Biochemist: This site asks a binder to cover greasy side chains and exposed backbone on glycine-rich loops, with charged groups close by. What are we working with?

Structural biologist: The target is an Rv2175c C-terminal domain-containing protein from Arthrobacter, possibly just one domain of it, and the binder is a 94-residue minibinder. Every structure and outcome here is computed; none is measured.

Biochemist: The target reads: MNDRDTHQRHSSHPAAASRSVPSGKAAQALWQAMEKDGLYTITEAALRLGFGYGPNARASRLTGKGKVLAVKRGDKFLYPAFQFDEPGGRLLPAVKDVIRMGRSAGWTDEQVALWFYATNRSLRGKRPVEVRDDEEQLIGTAQKDMAG

The starting binder reads: SEEERRRRLRAFVKKDEKISKLIDKGLSLVLDPDEDDLDVSDEEFDLLDVDDIDEDAAKEYARRQGMDPDEAYREYIGSIRKAREVIREKLARQ

The two are predicted to dock like this:
Amino acid sequence: MNDRDTHQRHSSHPAAASRSVPSGKAAQALWQAMEKDGLYTITEAALRLGFGYGPNARASRLTGKGKVLAVKRGDKFLYPAFQFDEPGGRLLPAVKDVIRMGRSAGWTDEQVALWFYATNRSLRGKRPVEVRDDEEQLIGTAQKDMAG
Amino acid sequence: SEEERRRRLRAFVKKDEKISKLIDKGLSLVLDPDEDDLDVSDEEFDLLDVDDIDEDAAKEYARRQGMDPDEAYREYIGSIRKAREVIREKLARQ
């Protein structure tokens, strides 16, 4: 996070609850659910997008991180599987827009990832990851939670 | 001959240096389709013709990298096709 608020004393920033992202033990359970669904290396993520770097592994660099969630697990950046449309070989379009909205609201990629796995009142207790193919519902939910 | 095999391998590696850059551009476009205009010449685009790839050389290169040559070749050809498709679509919109 390079953009820090240096005037905390008179802050009018939204309360932590407005971000709808759990912490502590609740966050640990969400990380475990995400890991069960899959966390890809950069090479695996590229393959999901239709780009195998077979004889030249050096071409595995992802240059457009602005559109892809990358979460730090240990010393590695990994790419959560839920953002990929495996049959289509692309990123899910609505997921891409939600990532942009979250970053614009000052959320870290980890917070955006956890938001996808947390039960959500606007979804009647479903997780956003469960409706990731429903562009209108997903974006509408994100607008409610991530609006500054 | 061994000399001819080495010659073909060097030619493949030199061509692959250019193809790999195009594959990287294709991946970048999938990740961010709204990027600035793509600077790919007709000559560069023509490199993405899978019929022109030296399969034996590509498999030999994959072997030297410790890869399964058949799997690596299929992935390489797939990446060229995907990059060609994505780049073609971007150039048409510019």

How do they meet?

Structural biologist: Mainly through binder helices 1 and 4. In helix 1, I23, L27, V30 and L31 cover a hydrophobic patch that includes the target's L49, F51 and L62, while helix 4 runs along the target's loop from G50 to P55. Each round is compared with the parent, the best design so far.

Biochemist: What does L27I/Y76H do in round 1?

Structural biologist: It ranks worse. The binder's L27 normally rests on target L49, F51 and L62, and its Y76 on target P55. The variant has no reliable pose, so I can't tell whether the earlier branching of isoleucine or the smaller, more polar histidine is responsible.

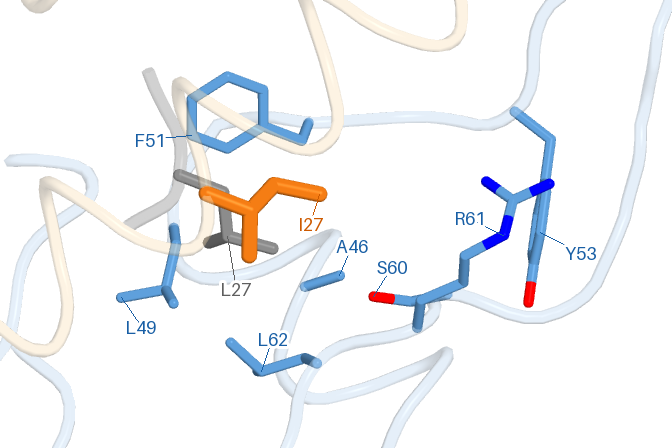
L27I near target L49, F51 and L62, with the old side chain gray, the new one orange and target residues blue. The close-ups each come from a single predicted structure, whose polar contacts are dashed; the text counts only contacts that most of the models share.

Biochemist: And L27Y/L31F?

Structural biologist: Predicted affinity decreases sharply, again without a trustworthy pose. Both leucines sit on the hydrophobic patch, L31 against target L62, V68 and L91. Rigid aromatic rings may be too bulky there.

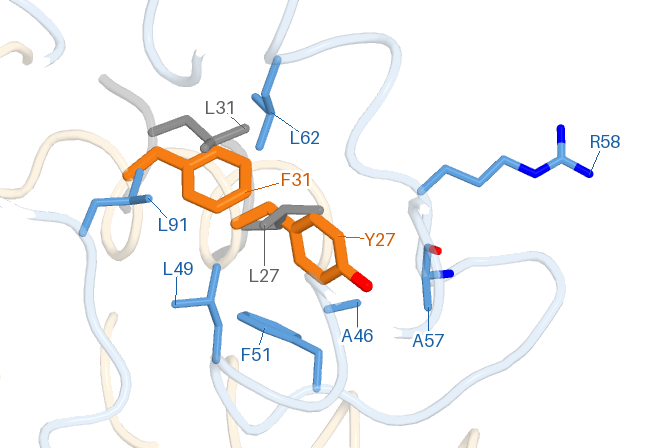
L27Y/L31F among target L49, F51, L62 and L91.

Biochemist: Round 3 is K82T, in helix 4.

Structural biologist: That scores far below the parent. The lysine lies against target G50 and F51, and without it the model cannot place the binder confidently. Threonine probably lacks the reach of that long hydrocarbon stem.

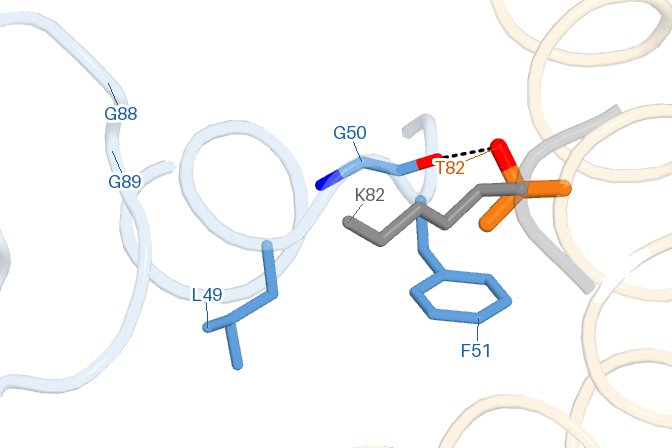
K82T beside target G50 and F51.

Biochemist: What about S28D, in helix 1?

Structural biologist: It ranks far better and becomes the parent. Serine has no steady partner, whereas aspartate forms a salt bridge with target R61. Binder I23, D24 and L27 also engage target R58, though hydrogen bonds to target N56 and the packing of L31 on target L91 disappear. I infer that this basic edge of the site welcomes negative charge.

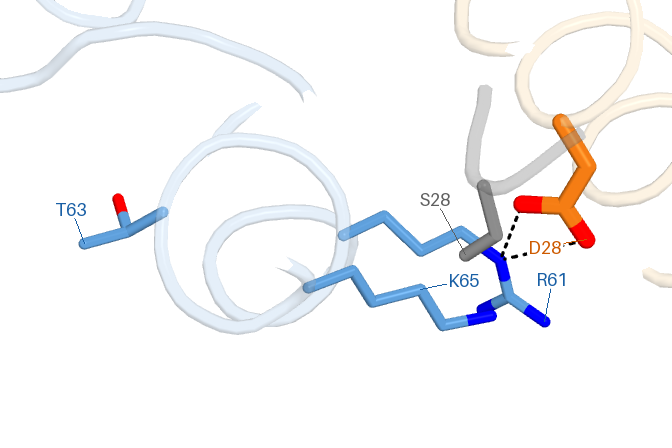
S28D with target R61, T63 and K65.

Biochemist: How does L31P/A83S fare on that parent?

Structural biologist: It is much less likely to bind, by the model, and no dependable pose emerges. In the parent, L31 meets target R61, K67 and V68, while A83 only grazes target F51. Proline removes most of that packing surface and a helix's backbone NH, so I suspect it, but the mutations aren't separated.

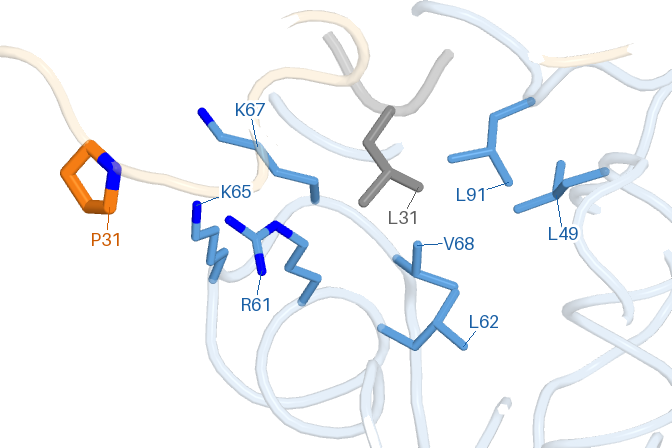
L31P, laid onto the earlier design's pose, near target R61, K67 and V68.

Biochemist: Round 6 brings V30M/Y76I.

Structural biologist: The pair is predicted to impair binding severely. V30 nestles against target L49 and F51, and Y76 now leans on target Y53. Both replacements are hydrophobic, so shape may matter, but the pose is too uncertain to say how.

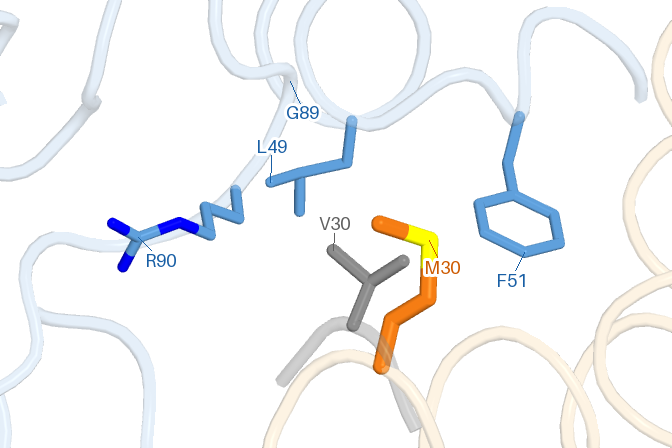
V30M near target L49 and F51.

Biochemist: What happens with D28N/E75K?

Structural biologist: It ranks far worse, and the binder shifts. Neutral N28 loses the salt bridge to target R61, and D24 loses its own to target R58. In helix 4, E75 touches target G52 and Y53, but lysine keeps only G52. Both mutations make the binder more positive, which plausibly suits an arginine-bearing site poorly.

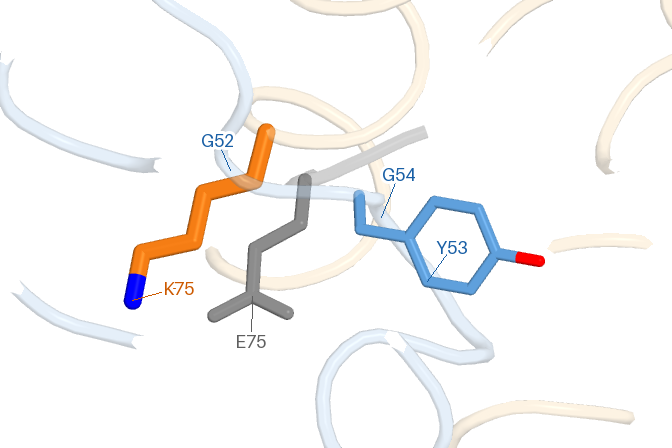
E75K beside target G52, Y53 and G54.

Biochemist: And G26V/L31E?

Structural biologist: Predicted affinity decreases steeply, with no credible pose. G26 just brushes target F51, so valine could crowd it, while glutamate puts a charge where leucine packs on target V68. Extra acid evidently isn't enough in itself.

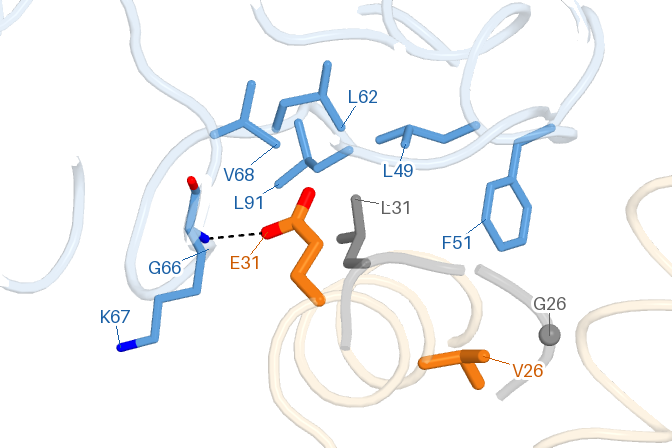
G26V/L31E near target F51, L62, K67 and V68.

Biochemist: Round 9 is E75D/Y76H.

Structural biologist: It scores below the parent. The shorter D75 only skims target L47 and G52, and H76 has no stable contact where tyrosine meets target Y53. Helix 1 also loses some packing. Charge is essentially preserved, so reduced reach seems the likelier cause.

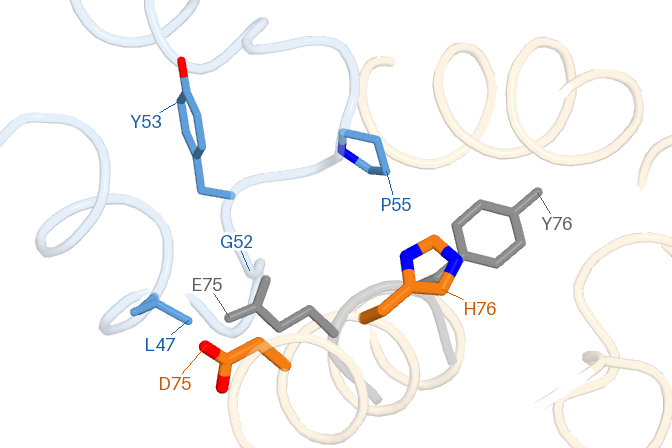
E75D/Y76H with target L47, G52, Y53 and P55.

Biochemist: E75Y on its own?

Structural biologist: That ranks worse. Tyrosine keeps the contact with target G52 and trades Y53 for L47. The lost negative charge may matter, but the contacts give no clear explanation.

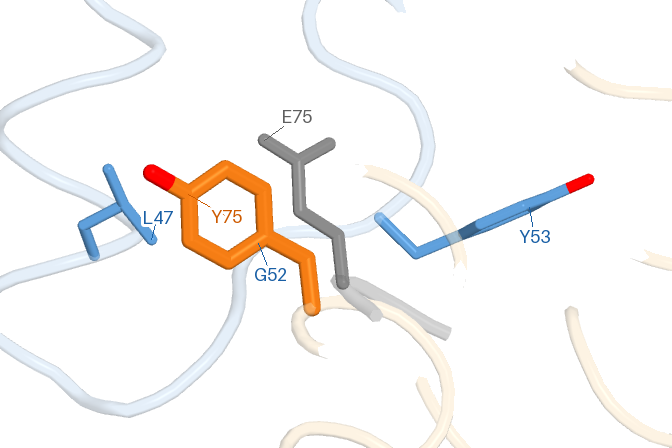
E75Y beside target L47, G52 and Y53.

Biochemist: What does Y76H/K82R give?

Structural biologist: A design far less likely to bind, by the model. H76 moves from target Y53 to P55. R82 keeps target G50 and F51 and adds hydrogen bonds to the backbone of L49 and G89. However, binder S79 loses its hydrogen bond to the target's Y53 backbone, and L31 leaves target K67. New bonds don't guarantee a gain, and these changes hardly account for so large a drop.

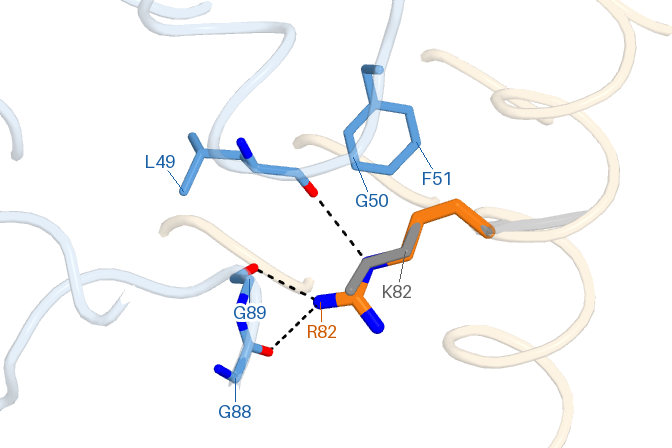
K82R with target L49, G50, F51 and G89.

Biochemist: Round 12 is D28A/E75Q.

Structural biologist: This is predicted to impair binding. Alanine gives up the salt bridge to target R61, and binder L27 slips off target R58 and R61. Q75 stays on target G52 and hydrogen-bonds to the Y53 backbone, apparently without offsetting the removal of two acids.

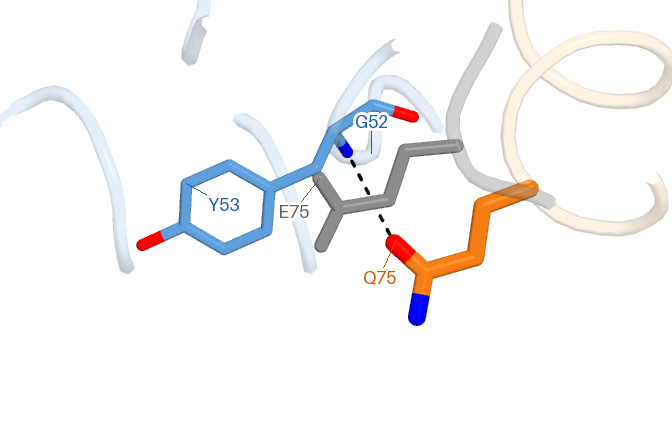
E75Q beside target G52 and Y53.

Biochemist: And K82T, now with D28 present?

Structural biologist: It scores below the parent. This time there is a usable pose: threonine still touches target G50 and F51, and hydrogen-bonds to the G50 backbone. The contacts don't explain the loss. Lysine wins in both backgrounds, perhaps through its length or its greater comfort in a helix.

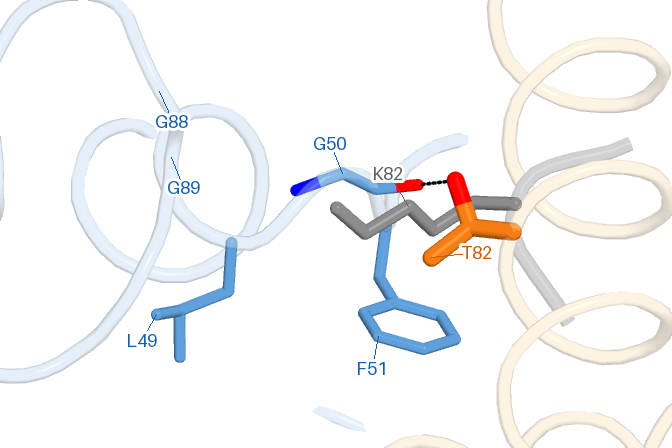
K82T near target G50, F51 and G89.

Biochemist: What about S20D/E35R?

Structural biologist: Predicted affinity increases, and both mutations enter the parent. In helix 1, serine hardly reaches target R58, but D20 forms salt bridges with R58 and R61, plus a backbone hydrogen bond to R61. Binder D24 switches to target K65, and F12 gains target P55. In the binder's loop, R35 forfeits glutamate's salt bridge to target K67 and finds no steady partner. D20 looks like the contributor, though this pair can't establish that.

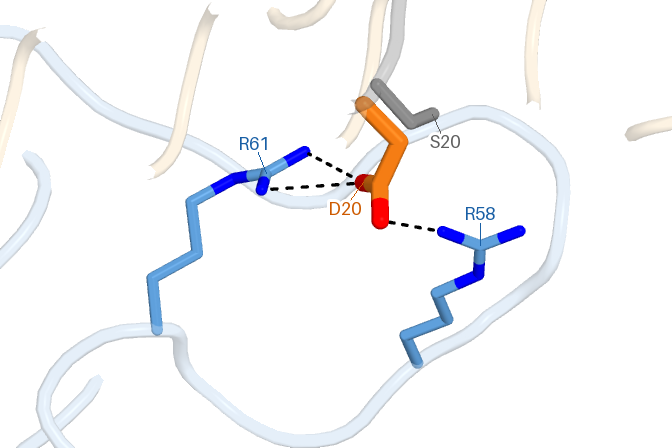
S20D with target R58 and R61.

Biochemist: Round 15 is D20N.

Structural biologist: It ranks worse. Asparagine, almost the same shape, still lies on target R58 and hydrogen-bonds to R61, but cannot make the salt bridges. Binder D24 swings from target K65 to R61. This single mutation supports a role for the charge at position 20.

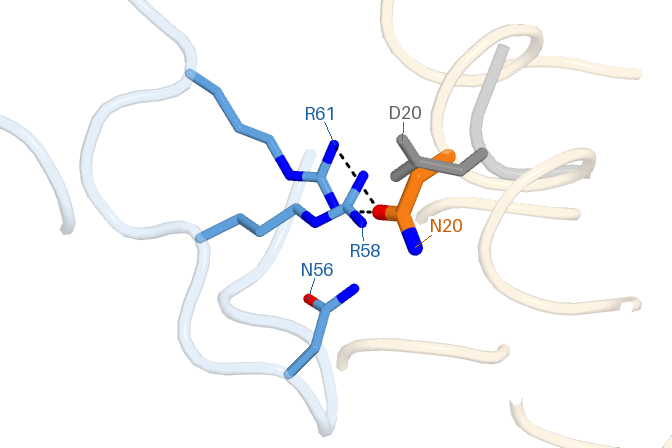
D20N near target N56, R58 and R61.

Biochemist: And I23L/A72Q?

Structural biologist: It scores above the parent and is kept. L23 touches target F51 and R61, just as isoleucine does. In helix 4, alanine scarcely meets target Y53, whereas Q72 hydrogen-bonds to its backbone and packs against P55. Binder E75 loses its bond to that backbone, while D16, L27 and A83 gain packing. Glutamine's reach is an appealing explanation, but leucine may also fit better, so neither gets sole credit.

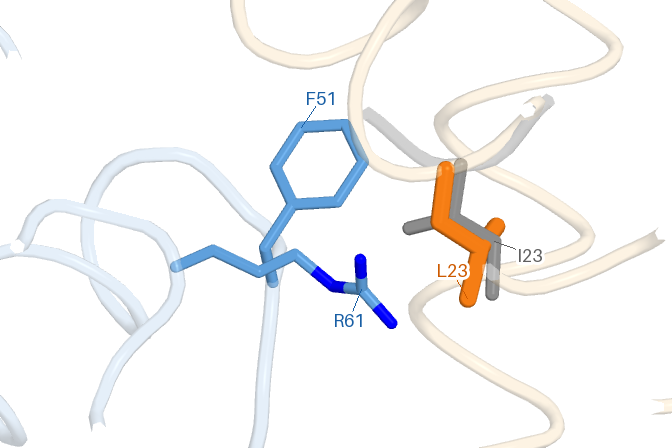
I23L against target F51 and R61.

Biochemist: Which design comes out on top?

Structural biologist: That one, carrying S20D/I23L/S28D/E35R/A72Q. It ranks far better than the start, and its interface is confidently predicted. Its sequence is: SEEERRRRLRAFVKKDEKIDKLLDKGLDLVLDPDRDDLDVSDEEFDLLDVDDIDEDAAKEYARRQGMDPDEQYREYIGSIRKAREVIREKLARQ

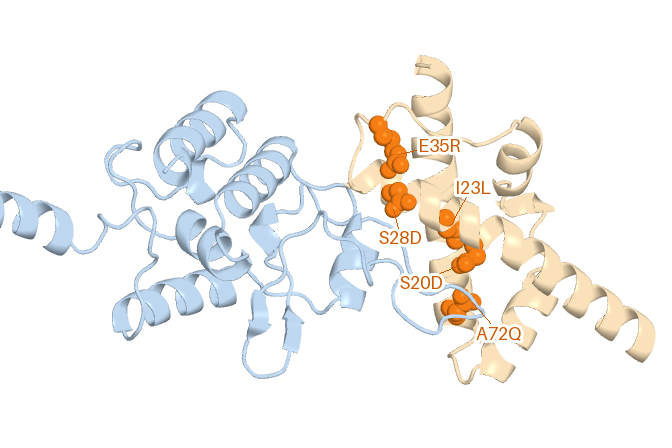
The final complex, with the target pale blue, the binder pale orange and side chains that differ from the start as orange spheres.

Biochemist: So what does this target want from a binder?

Structural biologist: The predictions favor an aliphatic stripe on helix 1, made of L23, L27, V30 and L31, covering the target's L49, F51, L62 and L91. Beside it they favor acids. In the final model, binder D20 pairs with target R61, D24 and D28 with target K65, and D32 with target K67 and K96. The evidence is most direct for positions 20 and 28.

Along the target's glycine-rich loop, they favor packing combined with backbone hydrogen bonds. Binder Q72 and S79 bond to the backbone of target Y53 and G52, respectively, while binder F12, Y61, M67 and Y76 gather around target P55. Glutamate is preferred at binder position 75, and lysine at 82, lying across target G50 and F51.

Biochemist: And what should a designer avoid?

Structural biologist: By the model, neutralizing the binder's D20 or D28, replacing E75, or shortening K82 to threonine. Aromatic rings, proline or charge in the aliphatic stripe also look unfavorable, as does replacing Y76, though those changes appear only in pairs and their individual costs remain uncertain.